Engineer: The target is a DUF4254 domain-containing protein from Nocardia: MLRSAHALAELHARRAELRDPLLLTEIDCRRGELVDDINEWVEQELPQHRNGASLHTESLGAVVDRMARSWVDANQAIDSDGPRSDKTHKHWYHLAELVDGYTDLVIDVAGGRRRLPEQ

The starting nanobody, numbered sequentially, is: AVQLQASGGGFVQPGGSLRLSCAASGFTSSIYAMGWFRQAPGKEREFVSAIVFIFGGTYYADSVKGRFTISRDNSKNTVYLQMNSLRAEDTATYYCAAKTSLLAYPYDEDVVSYWGQGTQVTVSS

Computed backbone of the complex, before any changes:
């Protein structure tokens, strides 16, 4: 799972630098494969939910992909506007919200209180 | 009990190398980042390096960039600082730090959640 998350961040970083539609399509296809890998890991490694568990509508792979995009945006803001700019603070705050949401989701799924969509 | 256990300091000649390690234990919250700060006598504590766990982003102070490398063990909450090409100005007490929130970016010590004991690094001929 962590290897797929790192690879997604690398793909989002490359995507931000490209304009060629064919190269962008290759990157998006590879992102889809990594999202699928994460979702397969979830099916294999996380416990079965309890009856009455709340459904989370987004797959874990999709959540990680959104976080990886936000991670790249936050780091690009450091590079372009410096670590103390308002733009950088905004991006890092958004990333922190996504990471906190991800952490809460994983805890609830592992505890059987929430369930993820089947693929 | 939350602990950050730093080790690997010592005495070394200019141009030499040291490897610091910091192991985190007793945490009930997720650790999002770990890093190193240093303080020389008579100076303020300054940022050295950090690593953010979920995506592996690494950050370095300009003064150590290219000479120091931060890494972690993927299976543990343990980070390493490989310090190469050491100089007299690298002499300081090195403190391991951990963050349990990403509300502030990696450079800012004001938002460090936990500090370890210092480990002394002395670079002298």
């Amino acid at each position: 799972m962590l290897r797929s998350a790192h690879a997604l961040a690398e793909l989002h970083a490359r995507r931000a630098e490209l304009r060629d539609p064919l190269l962008l399509t290759e990157i998006d296809c590879r992102r889809g494969e990594l999202v699928d890998d994460i979702n397969e890991w979830v099916e294999q490694e996380l416990p079965q939910h309890r009856n009455g568990a709340s459904l989370h509508t987004e797959s874990l792979g999709a959540v990680v992909d959104r976080m990886a995009r936000s991670w790249v945006d936050a780091n690009q803001a450091i590079d372009s506007d410096g670590p103390r700019s308002d733009k950088t603070h905004k991006h890092w705050y958004h990333l922190a919200e996504l990471v906190d949401g991800y952490t809460d989701l994983v805890i609830d799924v592992a505890g059987g209180r929430r369930r993820l969509p089947e693929q | 009990a939350v602990q950050l256990q730093a080790s690997g300091g010592g005495f070394v000649q200019p141009g030499g190398s040291l490897r610091l390690s910091c192991a985190a234990s007793g945490f009930t919250s997720s650790i999002y980042a770990m890093g190193w700060f240093r303080q020389a006598p008579g100076k303020e504590r300054e940022f050295v390096s950090a690593i953010v766990f979920i995506f592996g982003g690494t950050y370095y102070a300009d003064s150590v960039k290219g000479r120091f490398t931060i890494s972690r063990d993927n299976s543990k909450n343990t980070v390493y600082l490989q310090m190469n090409s050491l100089r007299a100005e690298d002499t300081a007490t090195y403190y391991c730090a951990a963050k349990t929130s990403l509300l502030a970016y990696p450079y800012d010590e004001d938002v460090v959640s936990y500090w370890g004991q210092g480990t002394q690094v002395t670079v002298s001929s």

Analyst: All structures and binding effects here come from computation rather than measurement.

Engineer: The first candidate changes the binder's tyrosine 32 to glutamine in CDR1 and alanine 104 to glycine in CDR3. What happens?

Analyst: Computed binding goes up, and this becomes the running best. Gln32 keeps the hydrogen bond to target Thr103 but gives up tyrosine's contacts with Val99 and Asp100. Where alanine had no steady contact, Gly104 bonds through its backbone to target Trp92. Neither change can be credited alone.

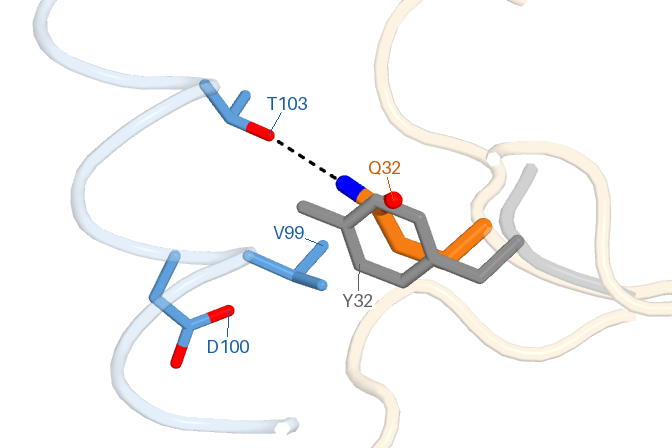
Tyrosine 32 (gray) to glutamine (orange), with target Val99, Asp100 and Thr103 in blue. The close-ups each come from a single predicted structure, whose polar contacts are dashed; the discussion ignores those that don't recur across predictions.

Engineer: What about glycine 57 to lysine, in CDR2?

Analyst: It ranks far lower than the running best. Glycine only grazes target Trp71, and the lysine version cannot be placed reliably on the target. There may be no room for a long side chain.

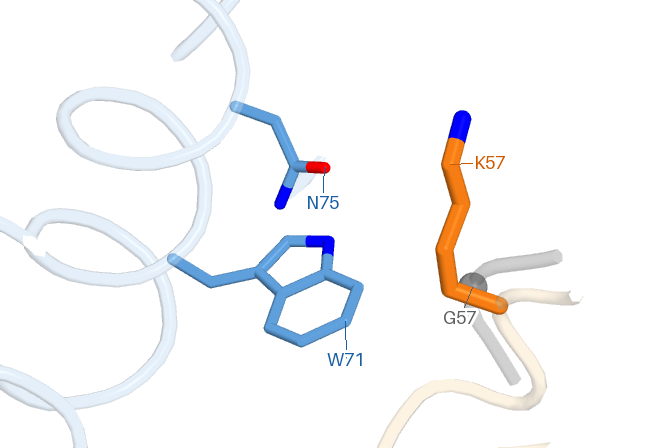
Glycine 57 to lysine, with target Trp71 and Asn75.

Engineer: And leucine 102 to aspartate, in CDR3?

Analyst: Computed binding holds about level, so leucine stays. It lies against target Ala96 and Val99 and bonds through its backbone to Trp92. Aspartate loses these contacts and brings a negative charge near target Asp100. The contacts don't explain why that is tolerated.

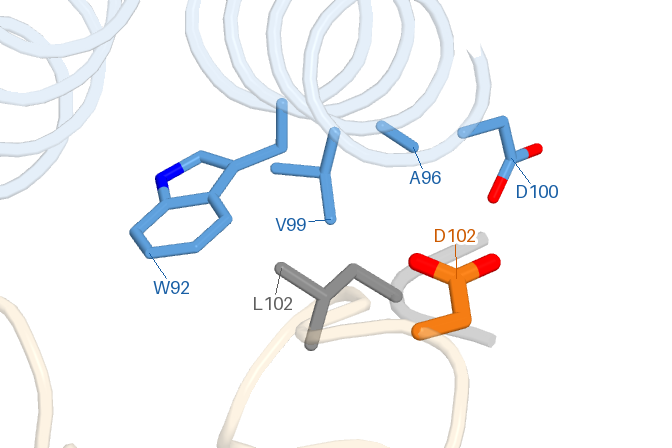
Leucine 102 to aspartate, with target Trp92, Ala96, Val99 and Asp100.

Engineer: How does glycine 57 to tyrosine fare?

Analyst: This candidate ranks lower. Glycine's light touch on target Trp71 again gives way to an uncertain placement. With both lysine and tyrosine disfavored, the loop may need glycine's small size or backbone freedom.

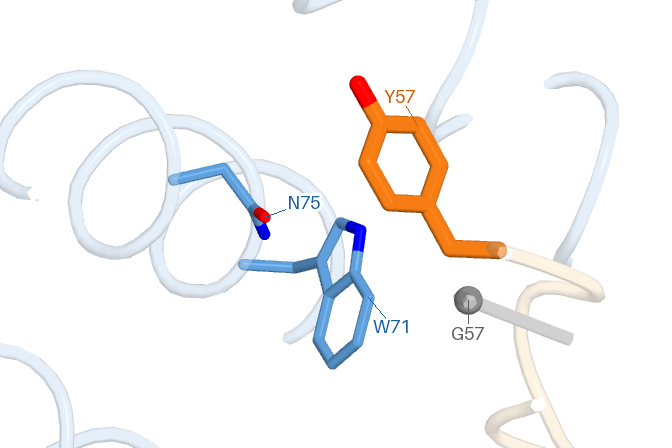
Glycine 57 to tyrosine, with target Trp71 and Asn75.

Engineer: Next door, what does glycine 56 to aspartate do?

Analyst: It ranks higher and joins the running best. Both residues only brush target His6, while binder Phe55 regains a contact with target Ala9 that the first candidate lost. Aspartate might settle the loop, though its own contacts offer little explanation.

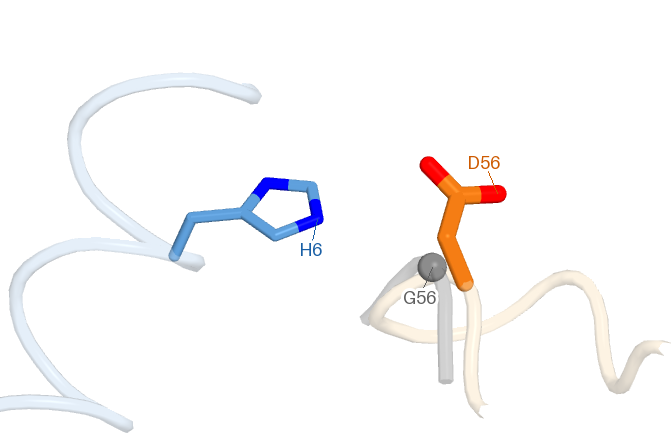
Glycine 56 to aspartate, beside target His6.

Engineer: And valine 52 to phenylalanine, also in CDR2?

Analyst: Computed binding goes down. Valine touches target Trp92, and phenylalanine reaches Trp71 as well. However, binder Phe55 loses target Ala9, and binder Tyr105 loses target Thr88 and Trp92. The ring may push other side chains out of place.

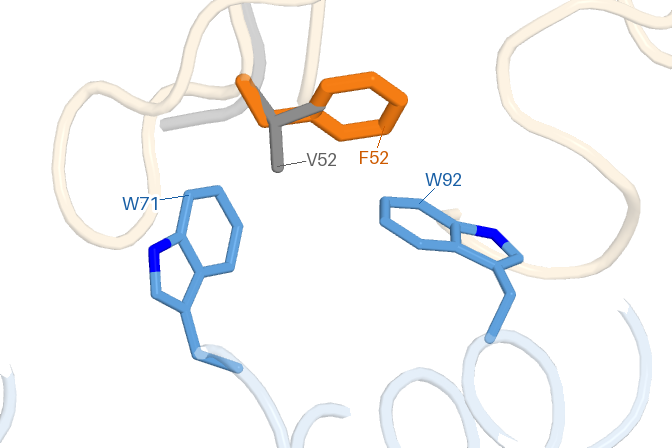
Valine 52 to phenylalanine, with target Trp71 and Trp92.

Engineer: What comes of leucine 103 to tyrosine, in CDR3?

Analyst: Computed binding goes up sharply, making this the running best. Tyrosine keeps leucine's contacts with target Tyr93 and Ala96 and extends to Glu97. New hydrogen bonds join the binder's Gly104 backbone to target Tyr93, and binder Tyr107 to the target's Pro83 backbone. The broad ring plausibly seats the whole loop better along the helix.

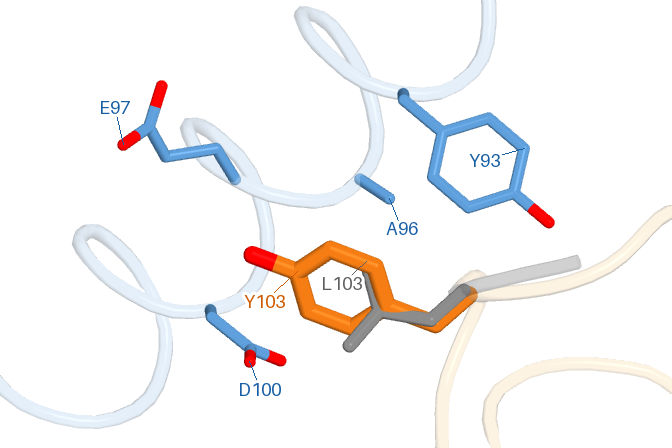
Leucine 103 to tyrosine, with target Tyr93, Ala96 and Glu97.

Engineer: How about glycine 104 to tryptophan?

Analyst: That ranks lower. Glycine's backbone hydrogen bonds to target Trp92 and Tyr93 are traded for packing against His89, and binder Leu102 and Tyr105 lose hydrogen bonds too. Glycine probably lets the main chain approach the target closely.

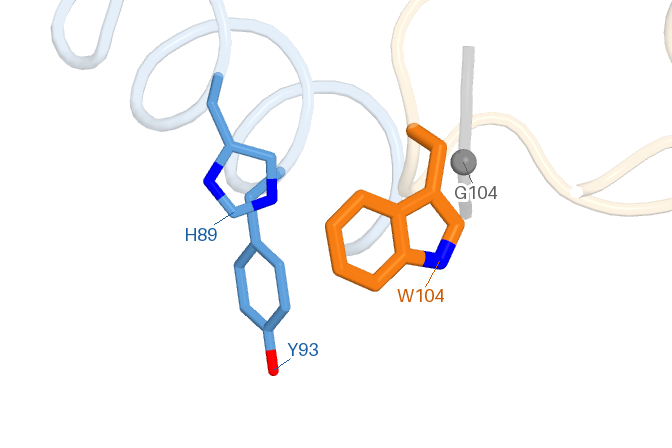
Glycine 104 to tryptophan, with target His89 and Tyr93.

Engineer: Suppose valine 52 to isoleucine comes with tyrosine 103 to lysine?

Analyst: Together they rank far lower. Position 52 shifts from target Trp71, its partner in the running best, to Trp92. Lysine keeps target Tyr93 and Ala96 but loses Glu97, despite their opposite charges. Binder Gly104 and Tyr105 also lose hydrogen bonds. Either change could be responsible.

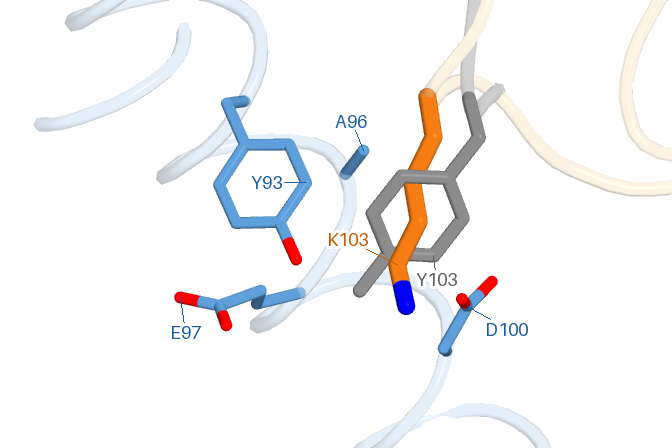
Tyrosine 103 to lysine, with target Tyr93, Ala96 and Glu97.

Engineer: Further along CDR3, what about aspartate 108 to tyrosine?

Analyst: Computed binding goes down. Aspartate forms a salt bridge with target Arg84, whereas tyrosine merely rests against it, and hydrogen bonds from binder Gly104 and Tyr105 disappear. The charge pair may help anchor CDR3 to this target loop.

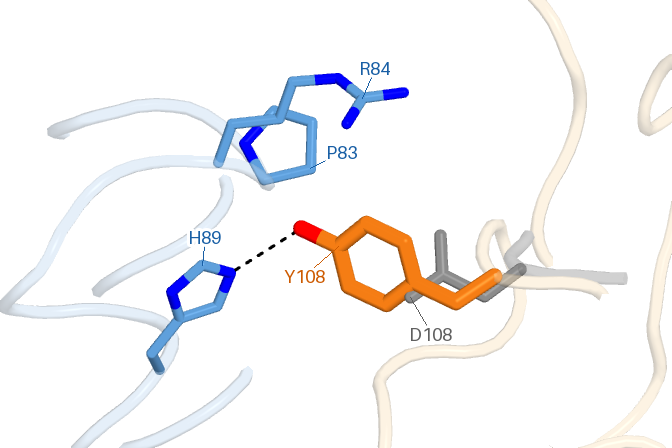
Aspartate 108 to tyrosine, with target Pro83, Arg84 and His89.

Engineer: And glutamine 32 to methionine?

Analyst: The ranking is essentially unchanged, and glutamine stays. Its hydrogen bond to target Thr103 is replaced by nonpolar contact with Val99 and Thr103, apparently an even trade.

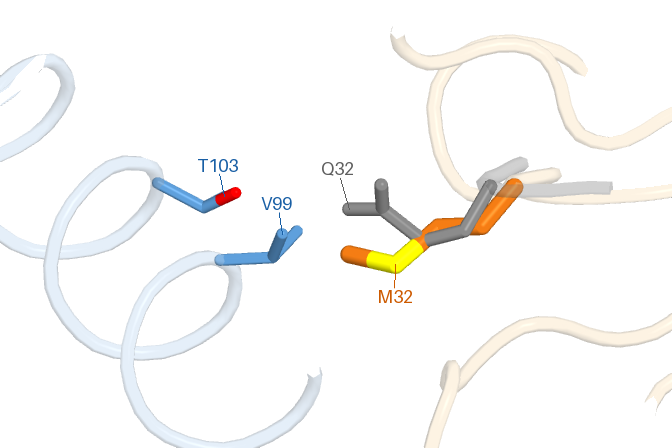
Glutamine 32 to methionine, with target Val99 and Thr103.

Engineer: What happens with valine 52 to glycine plus tyrosine 105 to glutamine?

Analyst: Computed binding goes down steeply. In the running best, Val52 meets target Trp71, while Tyr105 in CDR3 nestles against target Thr88, Trp92 and Tyr93 and bonds to the His89 backbone. The candidate has no dependable placement. Both changes remove nonpolar surface, a plausible cause, but their effects cannot be separated.

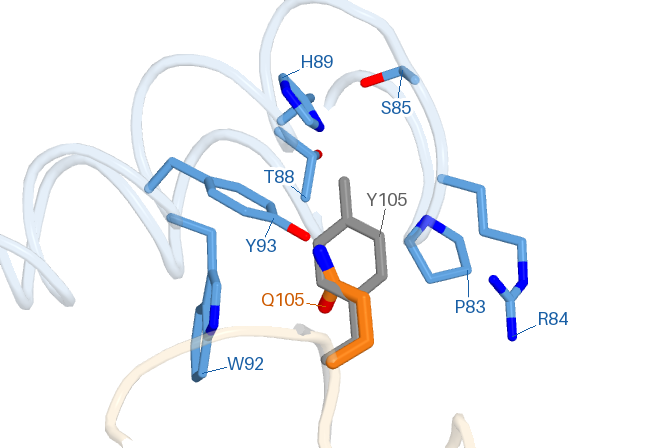
Tyrosine 105 to glutamine, overlaid on the running best's pose, with target Thr88, His89, Trp92 and Tyr93.

Engineer: And lysine 99 to asparagine with tyrosine 105 to phenylalanine, both in CDR3?

Analyst: The pair ranks lower. Neither residue at 99 contacts the target steadily. Phe105 keeps target Trp92 and meets Ile78, but loses Thr88, Tyr93 and the bond to His89. The missing hydroxyl may matter, though an indirect effect from position 99 is possible.

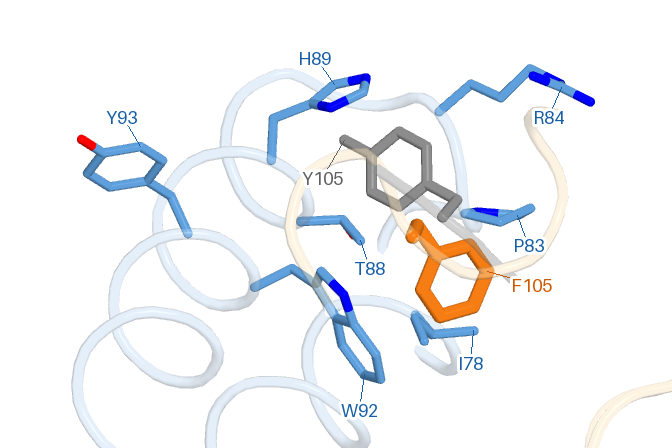
Tyrosine 105 to phenylalanine, with target Ile78, Thr88, His89, Trp92 and Tyr93.

Engineer: In the same loop, how does serine 101 to isoleucine do?

Analyst: It ranks far lower. Serine hardly reaches target Asp100, and isoleucine makes no lasting contact. Yet binder Gly104 and Tyr105 lose their hold on target Tyr93, and binder Tyr107 its bond to target Pro83. The branched side chain may distort the loop.

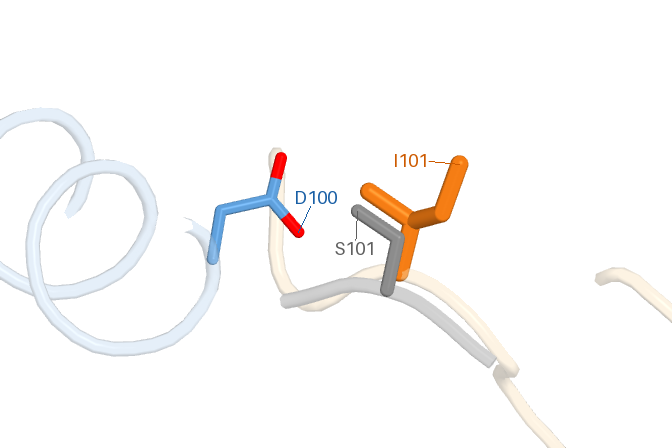
Serine 101 to isoleucine, near target Asp100.

Engineer: What about tyrosine 105 to histidine?

Analyst: Computed binding goes down. Histidine retains target Trp92 but leaves Thr88, His89 and Tyr93, instead touching Pro83 and bonding to its backbone. The smaller ring seems unable to span the helix surface as tyrosine does.

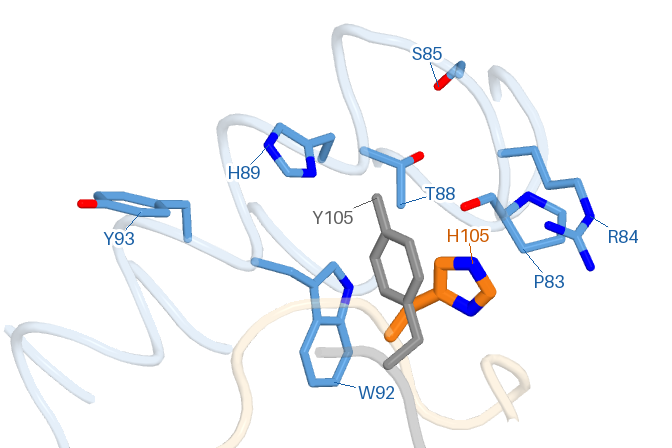
Tyrosine 105 to histidine, with target Pro83, Thr88, His89, Trp92 and Tyr93.

Engineer: Back in CDR2, what does phenylalanine 55 to valine do?

Analyst: The candidate ranks much lower. Phenylalanine spreads across target Ala5, His6, Ala9, Met67, Ala68 and Trp71. Valine's packing reaches only Ala5 and Trp71. Its backbone bond to target His6 apparently cannot make up for underfilling this largely hydrophobic patch.

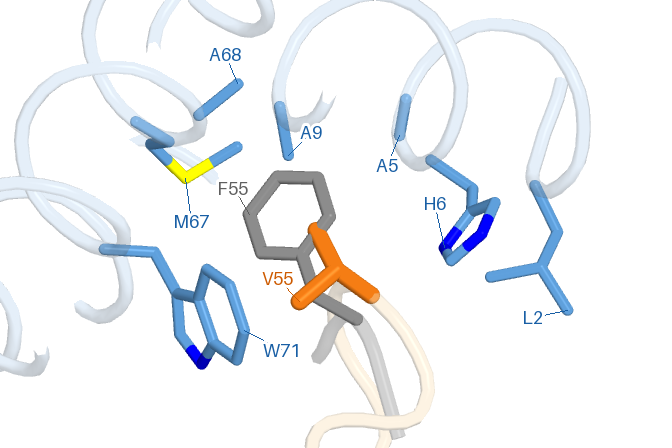
Phenylalanine 55 to valine, with target Ala5, His6, Ala9, Met67, Ala68 and Trp71.

Engineer: And isoleucine 54 to histidine with tyrosine 105 to phenylalanine?

Analyst: Computed binding goes far down. Ile54 in CDR2 leans on target Met67 and Trp71, while histidine moves to Val99. Of tyrosine's target partners, Phe105 keeps only Trp92. The fall exceeds that of the other Phe105 candidate, hinting that polar histidine suits this spot poorly, but neither change appears alone.

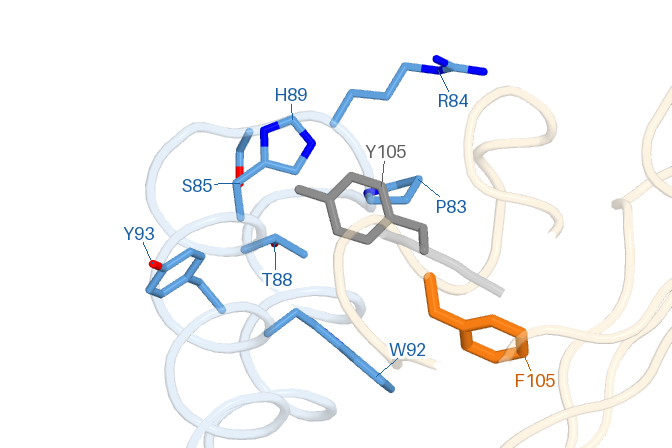
Tyrosine 105 to phenylalanine, with target Thr88, His89, Trp92 and Tyr93.

Engineer: How does tyrosine 103 to isoleucine compare?

Analyst: It ranks lower. Isoleucine holds target Tyr93 and Ala96 but misses Glu97, and binder Leu102 and Gly104 lose their backbone bonds to target Trp92. As with leucine, hydrophobicity without the ring's reach seems less effective.

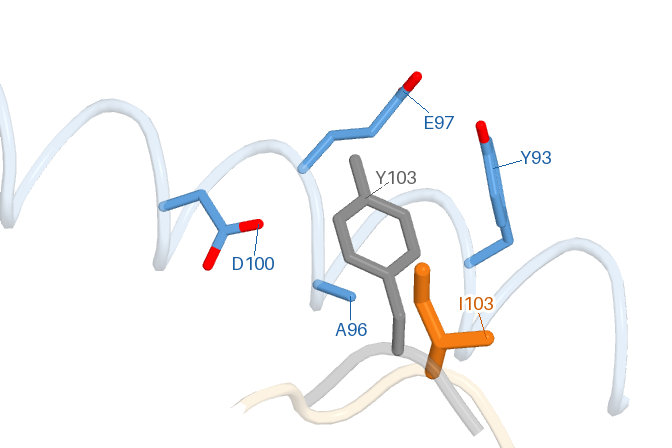
Tyrosine 103 to isoleucine, with target Tyr93, Ala96 and Glu97.

Engineer: Which candidate is best overall?

Analyst: The one carrying tyrosine 32 to glutamine, glycine 56 to aspartate, leucine 103 to tyrosine and alanine 104 to glycine. It ranks far higher than the start, with a confidently predicted interface: AVQLQASGGGFVQPGGSLRLSCAASGFTSSIQAMGWFRQAPGKEREFVSAIVFIFDGTYYADSVKGRFTISRDNSKNTVYLQMNSLRAEDTATYYCAAKTSLYGYPYDEDVVSYWGQGTQVTVSS

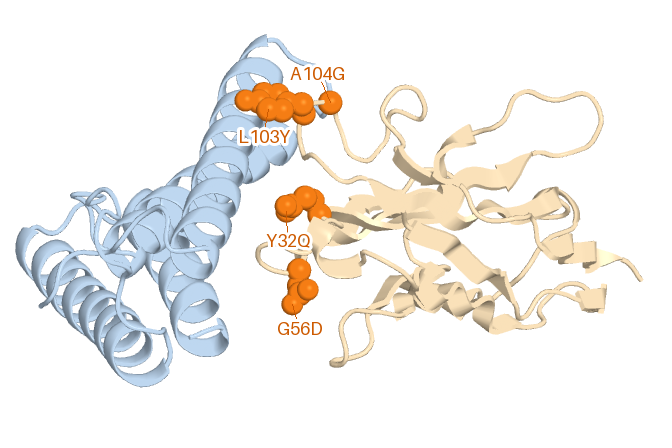
The whole complex, with the target pale blue, the binder pale orange and side chains differing from the start as orange spheres.

Engineer: So what does this target want from a binder?

Analyst: In CDR2, the predictions favor fitted hydrophobic side chains around target Met67 and Trp71: a large ring at 55, alongside Ile54 and a compact Val52. They prefer aspartate to glycine at 56.

In CDR3, they favor tyrosines at 103 and 105 against the target helix bearing Trp92 and Tyr93, with glycine between them for backbone hydrogen bonds. Binder Asp108 supplies a negative charge for target Arg84.

Binder positions 32 and 102 look more tolerant. The predictions argue against smaller side chains at 55, 103 and 105, and against added bulk at 52, 57, 101 and 104, even where the existing residue scarcely meets the target.